Target, FMN-dependent NADPH-azoreductase: MTKTILGLSGSLRAASLNAALLRAATTLAPEDMTIDIGTIRGVPLYDGDLEASEGLPEQVVTLQRQLEKADGLLLVTPEYNNGIPGVFKNAIDWMSRGDGLSLFAGKPVAVIGASPGPFGTLLSQDQWLSVLRTLRTRPYLIGRVLLTRAHQAFDENGKLMDERATKSLTEMLAGFSKSLD

Starting minibinder, 68 residues: MDVIDLAVKQYENLGIFKIWREGDRLVLELPEEIVSYFLNLARVFDHQYGLTRYEFDEKKRRLYLWKN

In silico complex, binder last:
Amino acid sequence: MTKTILGLSGSLRAASLNAALLRAATTLAPEDMTIDIGTIRGVPLYDGDLEASEGLPEQVVTLQRQLEKADGLLLVTPEYNNGIPGVFKNAIDWMSRGDGLSLFAGKPVAVIGASPGPFGTLLSQDQWLSVLRTLRTRPYLIGRVLLTRAHQAFDENGKLMDERATKSLTEMLAGFSKSLD
Amino acid sequence: MDVIDLAVKQYENLGIFKIWREGDRLVLELPEEIVSYFLNLARVFDHQYGLTRYEFDEKKRRLYLWKN
Repeated sequence: MTKTILGLSGSLRAASLNAALLRAATTLAPEDMTIDIGTIRGVPLYDGDLEASEGLPEQVVTLQRQLEKADGLLLVTPEYNNGIPGVFKNAIDWMSRGDGLSLFAGKPVAVIGASPGPFGTLLSQDQWLSVLRTLRTRPYLIGRVLLTRAHQAFDENGKLMDERATKSLTEMLAGFSKSLD
Repeated sequence: MDVIDLAVKQYENLGIFKIWREGDRLVLELPEEIVSYFLNLARVFDHQYGLTRYEFDEKKRRLYLWKN
């Protein structure tokens, strides 16, 4: 049976390295896995008054439905100021609202990332583990993808060209798929 | 596989730092561009592997990590 993974990139930029990494993941996924790309575009800044007066924004409800249907979640995270990007954290916070905590509880989750810097999102990924623990998810911790100096890893069309990164991503996705069995 | 062997396996080919095992300790050799973040790294390896103790050798740029 094919596993469905919701993939989310943590950047709104059209030329985002993490959007490119997520697209590479869709092509490198094992045959028993499909990665459906969701978007955090259109998610407003969290505001408790907005939630109280208007309920959950339409894009948040869409993301929650995608998460509910998914067998797992793949977070493809930038690293800003050694931490989680605000726009990405904001989207996850909204998705936890309403009945959303139940959608995260027990959900298999993998976190990967790419950055131009030397950490390859190592520090951001660690902060995500704290968030994911609070949300009571099931993190996949065996395979690691931390793409350093990522501006050099993709061609002008956003195709992943780095052979080591391709191998690491392929192996991580295969392991993540097996962890869902 | 214990947590130190797992950490070496997970990080050894990523090009961030050199990483290996010495007895009951994990060793990271940190390039100059990240060495000032050794406390952040100690916290990461505590969070991910339970390596609660650390020692830093400034001259060798080496972070030593082990269980309590």

The target site is a hydrophobic patch (Pro118, Phe119, Leu122, Leu146) bordered by charged residues (Asp126, Arg144, Arg149). The binder meets it with its first two helices and nearby loops. All structures and effects on binding here are computed, not measured, and may be mistaken. Swapped residues are always the binder's, and the partners they touch are the target's.

Trial 1 makes Tyr11→Asp, Asn13→Glu and Leu41→Met. Tyr11 touches Leu122 and hydrogen-bonds to Arg144, Asn13's backbone bonds to Arg164, and Leu41 lies against Phe119 and Leu122. The design ranks lower. Asp11 forms a salt bridge with Arg144 and Met41 adds Leu123, but these may not repay the lost ring on Leu122.

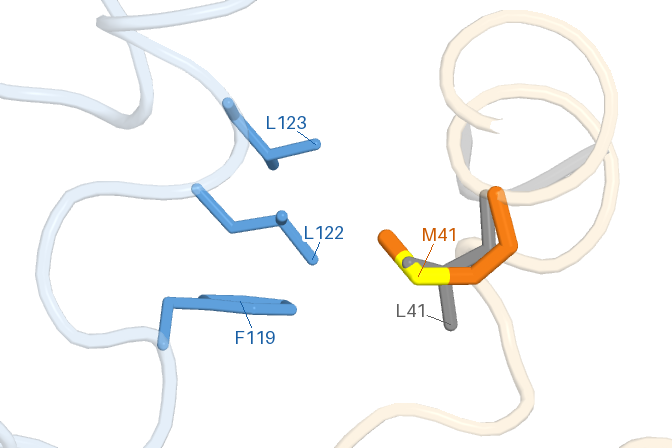
Leu41→Met near Phe119, Leu122 and Leu123, with the old side chain gray, the new one orange and target residues blue. Here and below, any dashes link polar atoms that lie close in one sampled model; the discussion ignores those that don't recur across predictions.

Trial 2 combines Gln10→His, Ile16→Leu, Phe38→Pro and Thr52→Val. Gln10, in helix 1, hydrogen-bonds to Arg144 and the backbone of Leu141 and Ile142. Loop residue Ile16 touches Phe119, Leu146 and Thr148; the other two lack steady partners. The modelled interface deteriorates sharply. His10 loses the backbone bonds, Leu16 loses Thr148, and proline may distort helix 2.

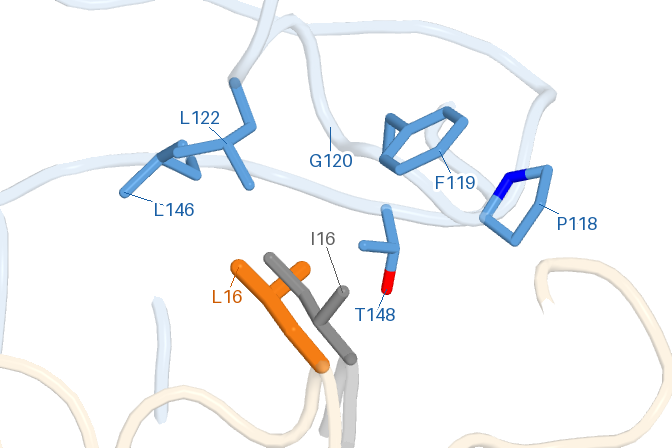
Ile16→Leu among target Phe119, Leu146 and Thr148.

Trial 3 tries Tyr11→Trp, Ile34→Trp and Gln48→Tyr. Tyr11 meets Leu122 and Arg144, Ile34 rests on Pro118 and Phe119, and Gln48, in helix 2, hydrogen-bonds to Asp126 and Arg144. Binding is predicted to weaken. All three rings find packing partners, but positions 11 and 48 lose their hydrogen bonds, a plausible cost beside charged groups.

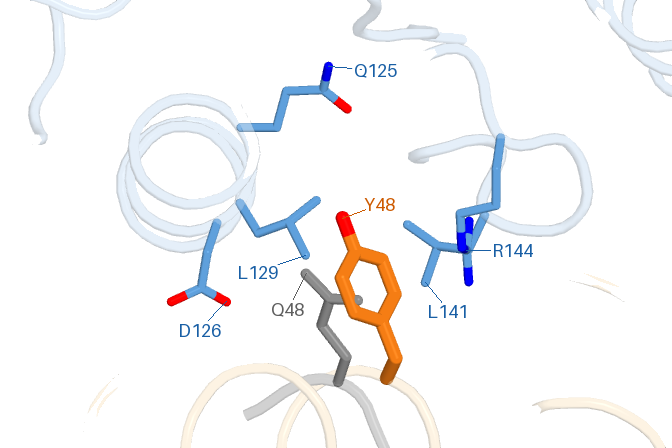
Gln48→Tyr beside target Asp126, Leu129 and Arg144.

Trial 4 makes Asn13→Leu, Glu33→Ser and Gln48→Lys. Asn13's backbone bonds to Arg164, Glu33 pairs with Arg149, and Gln48 links Asp126 and Arg144. The variant ranks far lower. It cannot be placed reliably on the target; removing a salt bridge and putting lysine near Arg144 may both contribute.

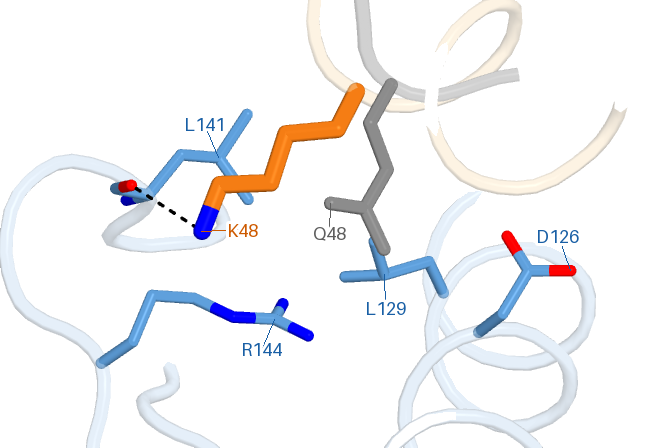
Gln48→Lys with target Asp126 and Arg144.

Trial 5 pairs Phe17→Ala with Asn40→Met. Loop residue Phe17 touches Leu122, while Asn40 grazes Leu123. The modelled interface deteriorates. Met40 settles against Leu123, but binder positions 17, 41 and 44 all lose Leu122, suggesting that the ring supports neighboring packing.

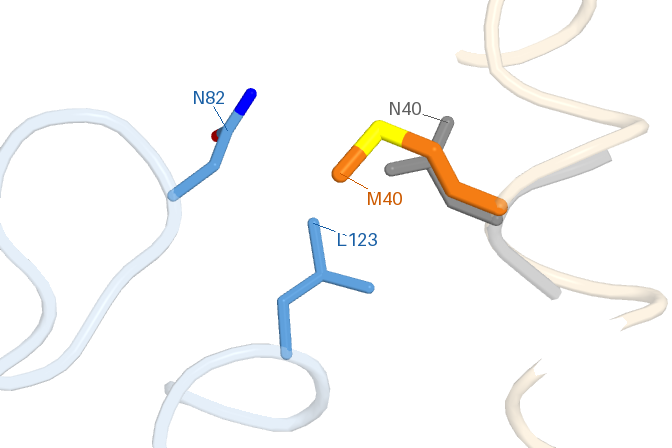
Asn40→Met near target Asn82 and Leu123.

Trial 6 tests Gln10→Arg and Val44→Leu. Gln10 bonds to Leu141, Ile142 and Arg144, and Val44 touches Leu122 and Asp126. Predicted binding weakens greatly. Leu44 keeps the same partners, whereas Arg10 brings a positive charge close to Arg144, making repulsion a likely cause.

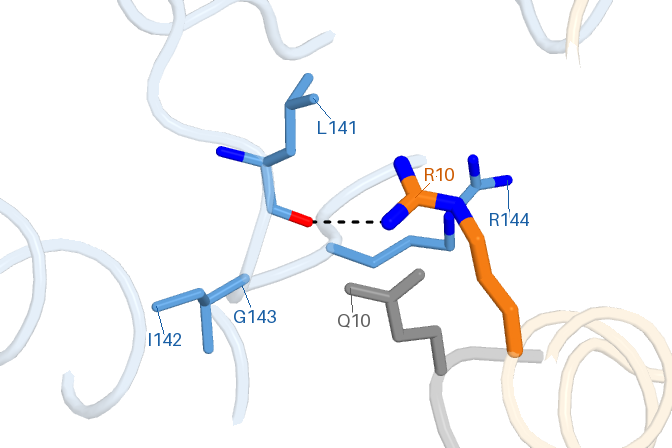
Gln10→Arg beside target Leu141 and Arg144.

Trial 7 combines Gln10→Glu, Tyr11→Leu, Asn40→His and Gln48→Met. Asn40 skims Leu123, and the other three all hydrogen-bond to Arg144. The result ranks much lower. Glu10 gains a salt bridge to Arg144, but Leu11 scarcely reaches Leu122, Met48 cannot reproduce the amide's hydrogen bonds, and binder Glu33 loses Arg149. These losses probably outweigh the gain.

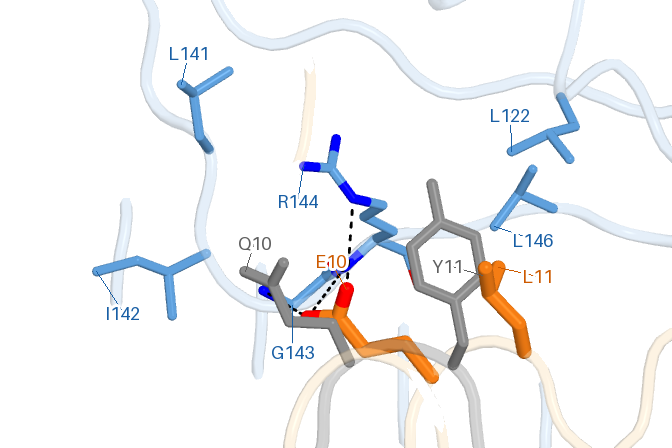
Gln10→Glu and Tyr11→Leu near target Leu122, Arg144 and Leu146.

Trial 8 makes Lys9→Leu, Ile16→Leu and Leu41→Ile. Lys9 has no steady partner, Ile16 touches Phe119, Leu146 and Thr148, and Leu41 meets Phe119 and Leu122. The modelled interface improves, and all three swaps carry forward. Leu16 trades Phe119 for Leu122, Ile41 keeps only Phe119, and Leu9 stays unengaged. The contacts do not clearly explain the gain.

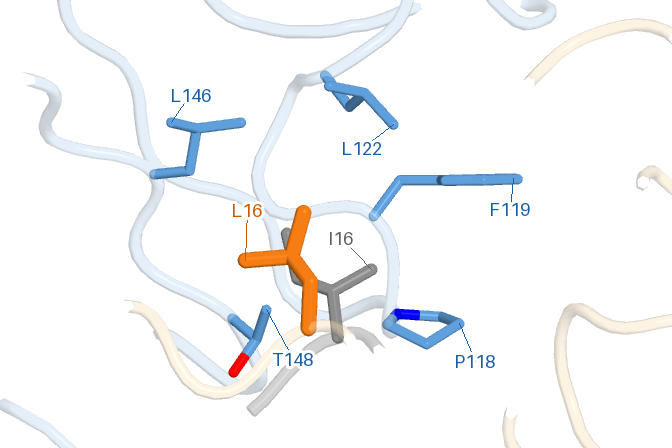
Ile16→Leu among target Phe119, Leu122, Leu146 and Thr148.

Trial 9 applies Gln10→Tyr, Gly15→Glu and Tyr37→Val to the best design so far. Gln10 bonds to Leu141 and Arg144, Gly15 brushes Arg164, and Tyr37 lies on Phe119. The swaps are predicted to weaken binding severely. Glu15 pairs with Arg164 and Val37 adds Leu123, but Tyr10 hardly engages, and binder Gln48 and Tyr49 lose hydrogen bonds. Disruption of this polar network is the likely cost.

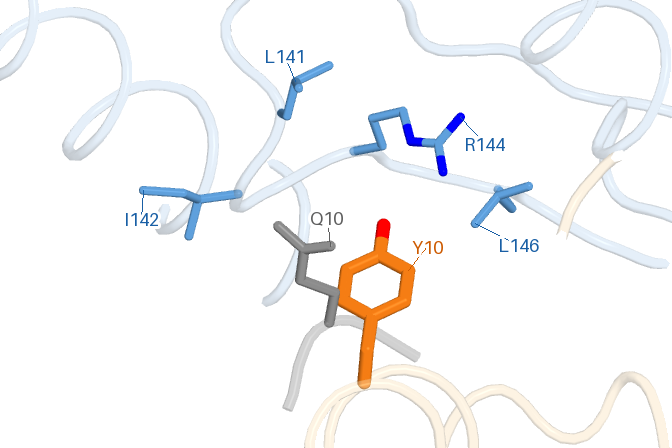
Gln10→Tyr near target Ile142, Arg144 and Leu146.

Trial 10 pairs Leu14→Ala with Asn40→Leu. At this stage Leu14 rests on Arg144 and Asn40 on Leu123. The design ranks higher, and both swaps stay. The new residues make only glancing contact, but binder Leu9 reaches Ile142 and Gln10 bonds to Arg144 backbone to backbone. A smaller residue at 14 may let helix 1 settle closer, though neither swap is tested alone.

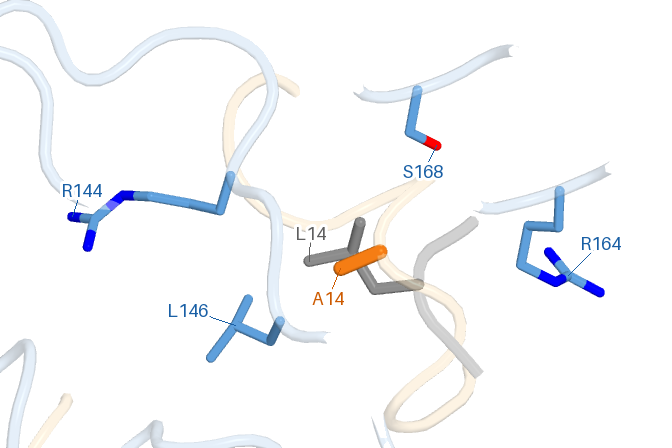
Leu14→Ala near target Arg144, Leu146 and Arg164.

Trial 11 tries Tyr11→Asn and Ile34→Lys. Tyr11 now covers Leu122, Arg144 and Leu146, while Ile34 touches Pro118 and Phe119. This variant ranks far lower. No dependable binding arrangement emerges, perhaps because both swaps offer polar groups to a hydrophobic surface.

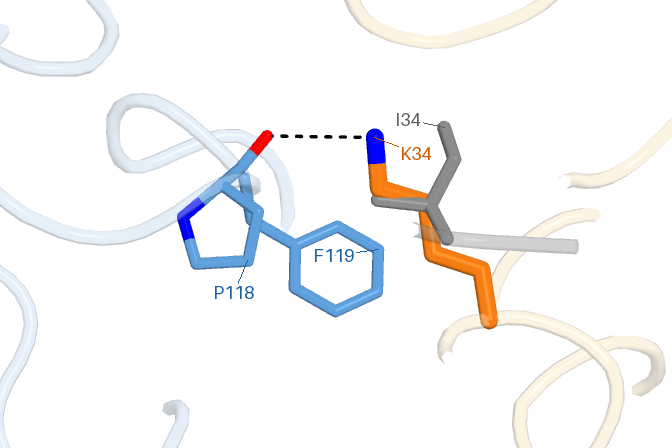
Ile34→Lys with target Pro118 and Phe119.

Trial 12 combines Gln10→Glu, Tyr11→Phe, Glu12→Gly and His47→Arg. Gln10 contacts Leu141, Ile142 and the Arg144 backbone, and Tyr11 covers Leu122, Arg144 and Leu146. Glu12 has no steady partner; His47 hydrogen-bonds to Asp126, Ser130 and Arg133. Binding is predicted to strengthen, and all four swaps join the best design so far. Glu10 forms a salt bridge with Arg144 and a backbone bond with Gly143, Arg47 pairs with Asp126, and Phe11 preserves the ring's packing. Matched charges plausibly help here, where, unlike in trial 7, the binder keeps both that ring and Gln48.

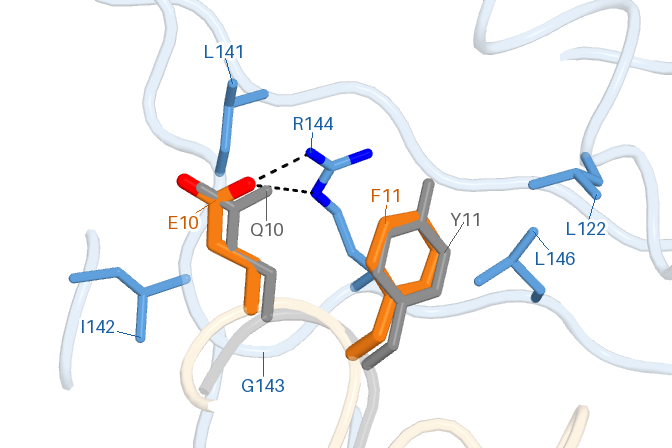
Gln10→Glu and Tyr11→Phe near target Leu122, Gly143, Arg144 and Leu146.

Trial 13 makes Leu9→Met and Phe11→Ile. Leu9 touches Ile142, and Phe11 spans Leu122, Arg144 and Leu146. The modelled interface deteriorates badly. Met9 keeps Ile142, but Ile11 reaches only Leu146 and binder Glu10 loses its salt bridge. The shorter, branched side chain seems unable to fill the ring's place.

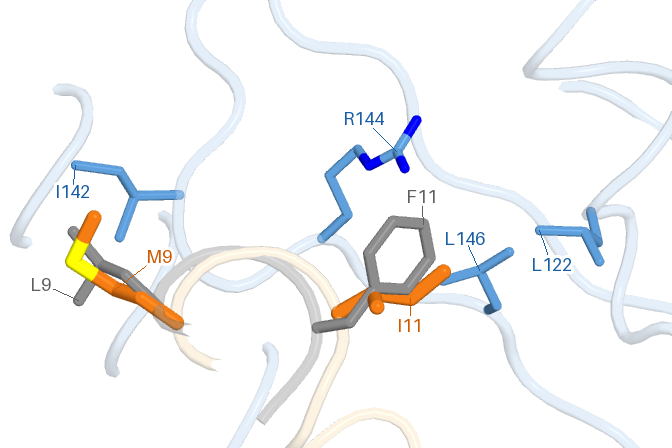
Phe11→Ile and Leu9→Met near target Leu122, Ile142, Arg144 and Leu146.

Trial 14 tests Leu9→Lys, Trp20→Tyr and Arg47→His. Leu9 touches Ile142, Trp20 sits in a strand without steady target contact, and Arg47 pairs with Asp126. The ranking is essentially unchanged, and the swaps are not kept. Lys9 still meets Ile142, and His47 hydrogen-bonds to Asp126 and Ser130, which may substitute for the salt bridge.

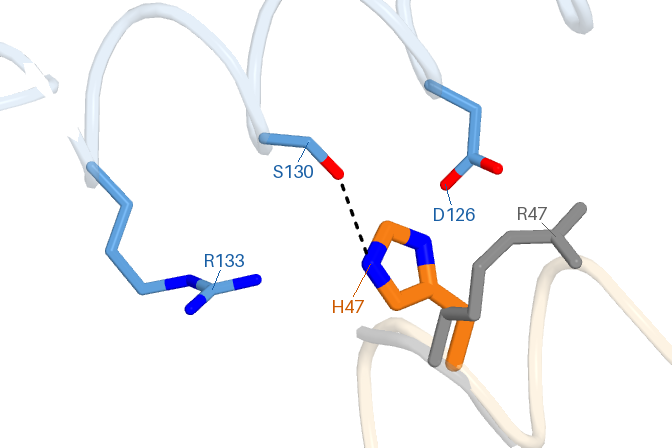
Arg47→His beside target Asp126, Ser130 and Arg133.

Trial 15 combines Ala14→Trp, Gly15→Glu, Ile41→Val and Gln48→Trp. Ala14 grazes Arg144 and Leu146, Gly15 brushes Arg164, Ile41 touches Phe119, and Gln48 links Asp126 and Arg144. Predicted binding is much weaker. Trp14 gains Leu146 and Glu15 pairs with Arg164, but Val41 nearly loses Phe119, and neither Trp48 nor binder Tyr49 hydrogen-bonds to Arg144. The added bulk may unsettle the polar contacts.

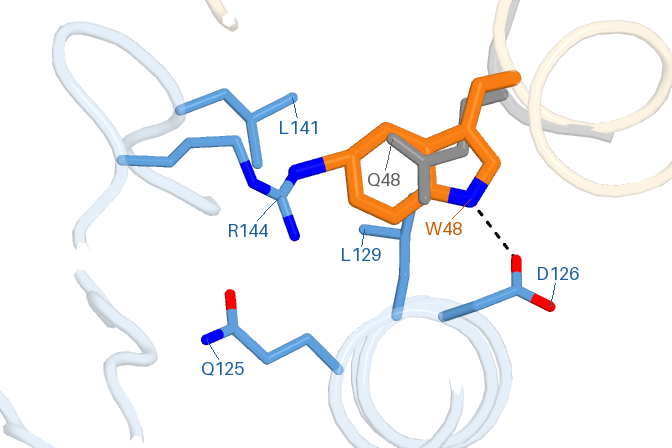
Gln48→Trp beside target Asp126, Leu129 and Arg144.

Trial 16 makes Asn13→Phe, Glu33→Val and Gln48→His. Asn13's backbone now bonds to Ser168, Glu33 meets Pro118 and Arg149, and Gln48 links Asp126 and Arg144. The design ranks far lower. Phe13 keeps the backbone bond, but Val33 retains only Pro118 and His48 only touches Leu129. Binder Glu10 also loses its salt bridge, so missing polar contacts are the probable cause.

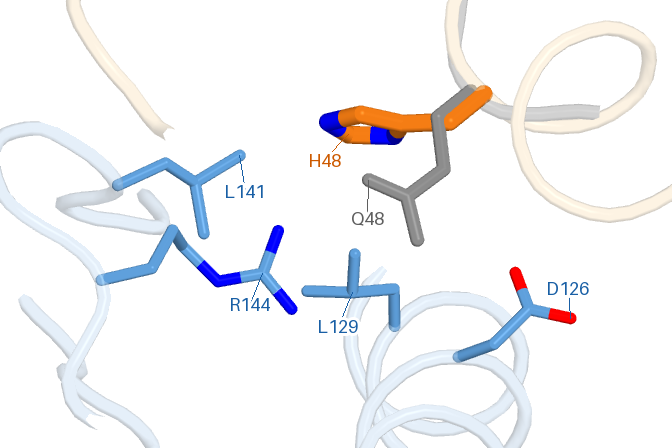
Gln48→His beside target Asp126, Leu129 and Arg144.

Trial 17 tries Glu33→His, Ile34→Met and Tyr49→Asp. Glu33 pairs with Arg149, Ile34 rests on Pro118 and Phe119, and Tyr49 hydrogen-bonds to Arg144. A large drop in rank follows. The binder's placement becomes uncertain, possibly because contacts with both arginines are disturbed together.

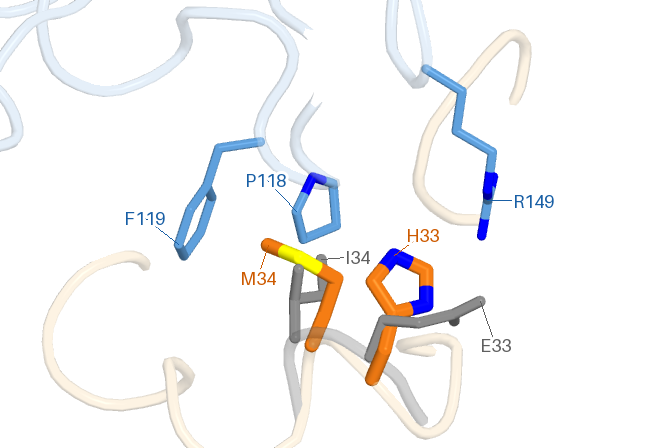
Ile34→Met and Glu33→His, overlaid on the earlier design's pose, near target Pro118, Phe119 and Arg149.

Trial 18 pairs Leu16→Pro with Arg47→Lys. Leu16 now touches Phe119 and Leu122, and Arg47 pairs with Asp126. The modelled interface deteriorates greatly. Lys47 keeps the salt bridge, while Pro16 trades Leu122 for Leu146 and nearby backbone bonds rearrange, suggesting that proline reshapes the loop unfavorably.

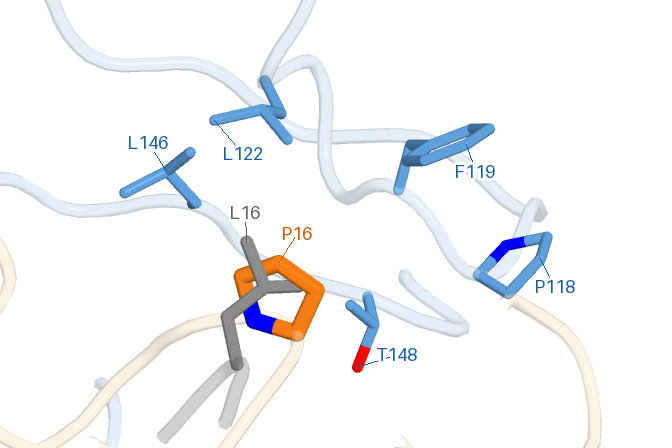
Leu16→Pro among target Phe119, Leu122 and Leu146.

The overall best design comes from trial 12 and ranks far above the start. It carries Lys9→Leu, Gln10→Glu, Tyr11→Phe, Glu12→Gly, Leu14→Ala, Ile16→Leu, Asn40→Leu, Leu41→Ile and His47→Arg.

Final sequence: MDVIDLAVLEFGNAGLFKIWREGDRLVLELPEEIVSYFLLIARVFDRQYGLTRYEFDEKKRRLYLWKN

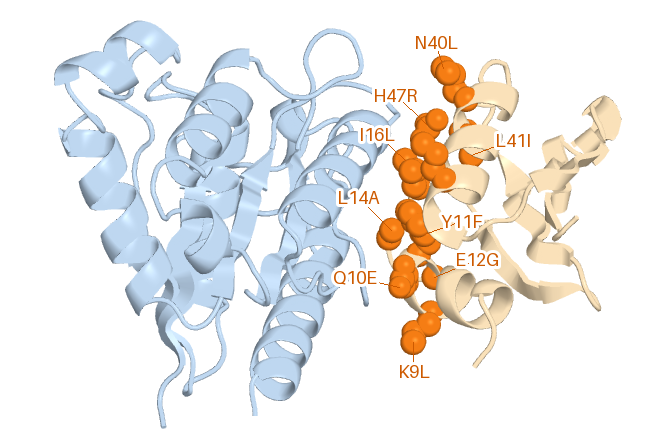
The final complex, with the target pale blue, the binder pale orange and side chains changed from the start as orange spheres.

The predictions favor a binder that surrounds target Arg144 with glutamate at 10, a phenylalanine or tyrosine ring at 11, and hydrogen bonds from Gln48 and Tyr49. Target Asp126 suits Gln48 together with arginine or histidine at 47. Binder Leu16, Ile34, Tyr37 and Ile41 supply hydrophobic cover for target Phe119, Glu33 complements target Arg149, and a small residue fits at 14.

Because the swaps come in groups, individual preferences remain inferences. With that caution, the predictions argue against positive or aromatic residues at 10, losing or enlarging the ring at 11, replacing binder Glu33, Ile34 or Gln48, and proline at 16 or 38.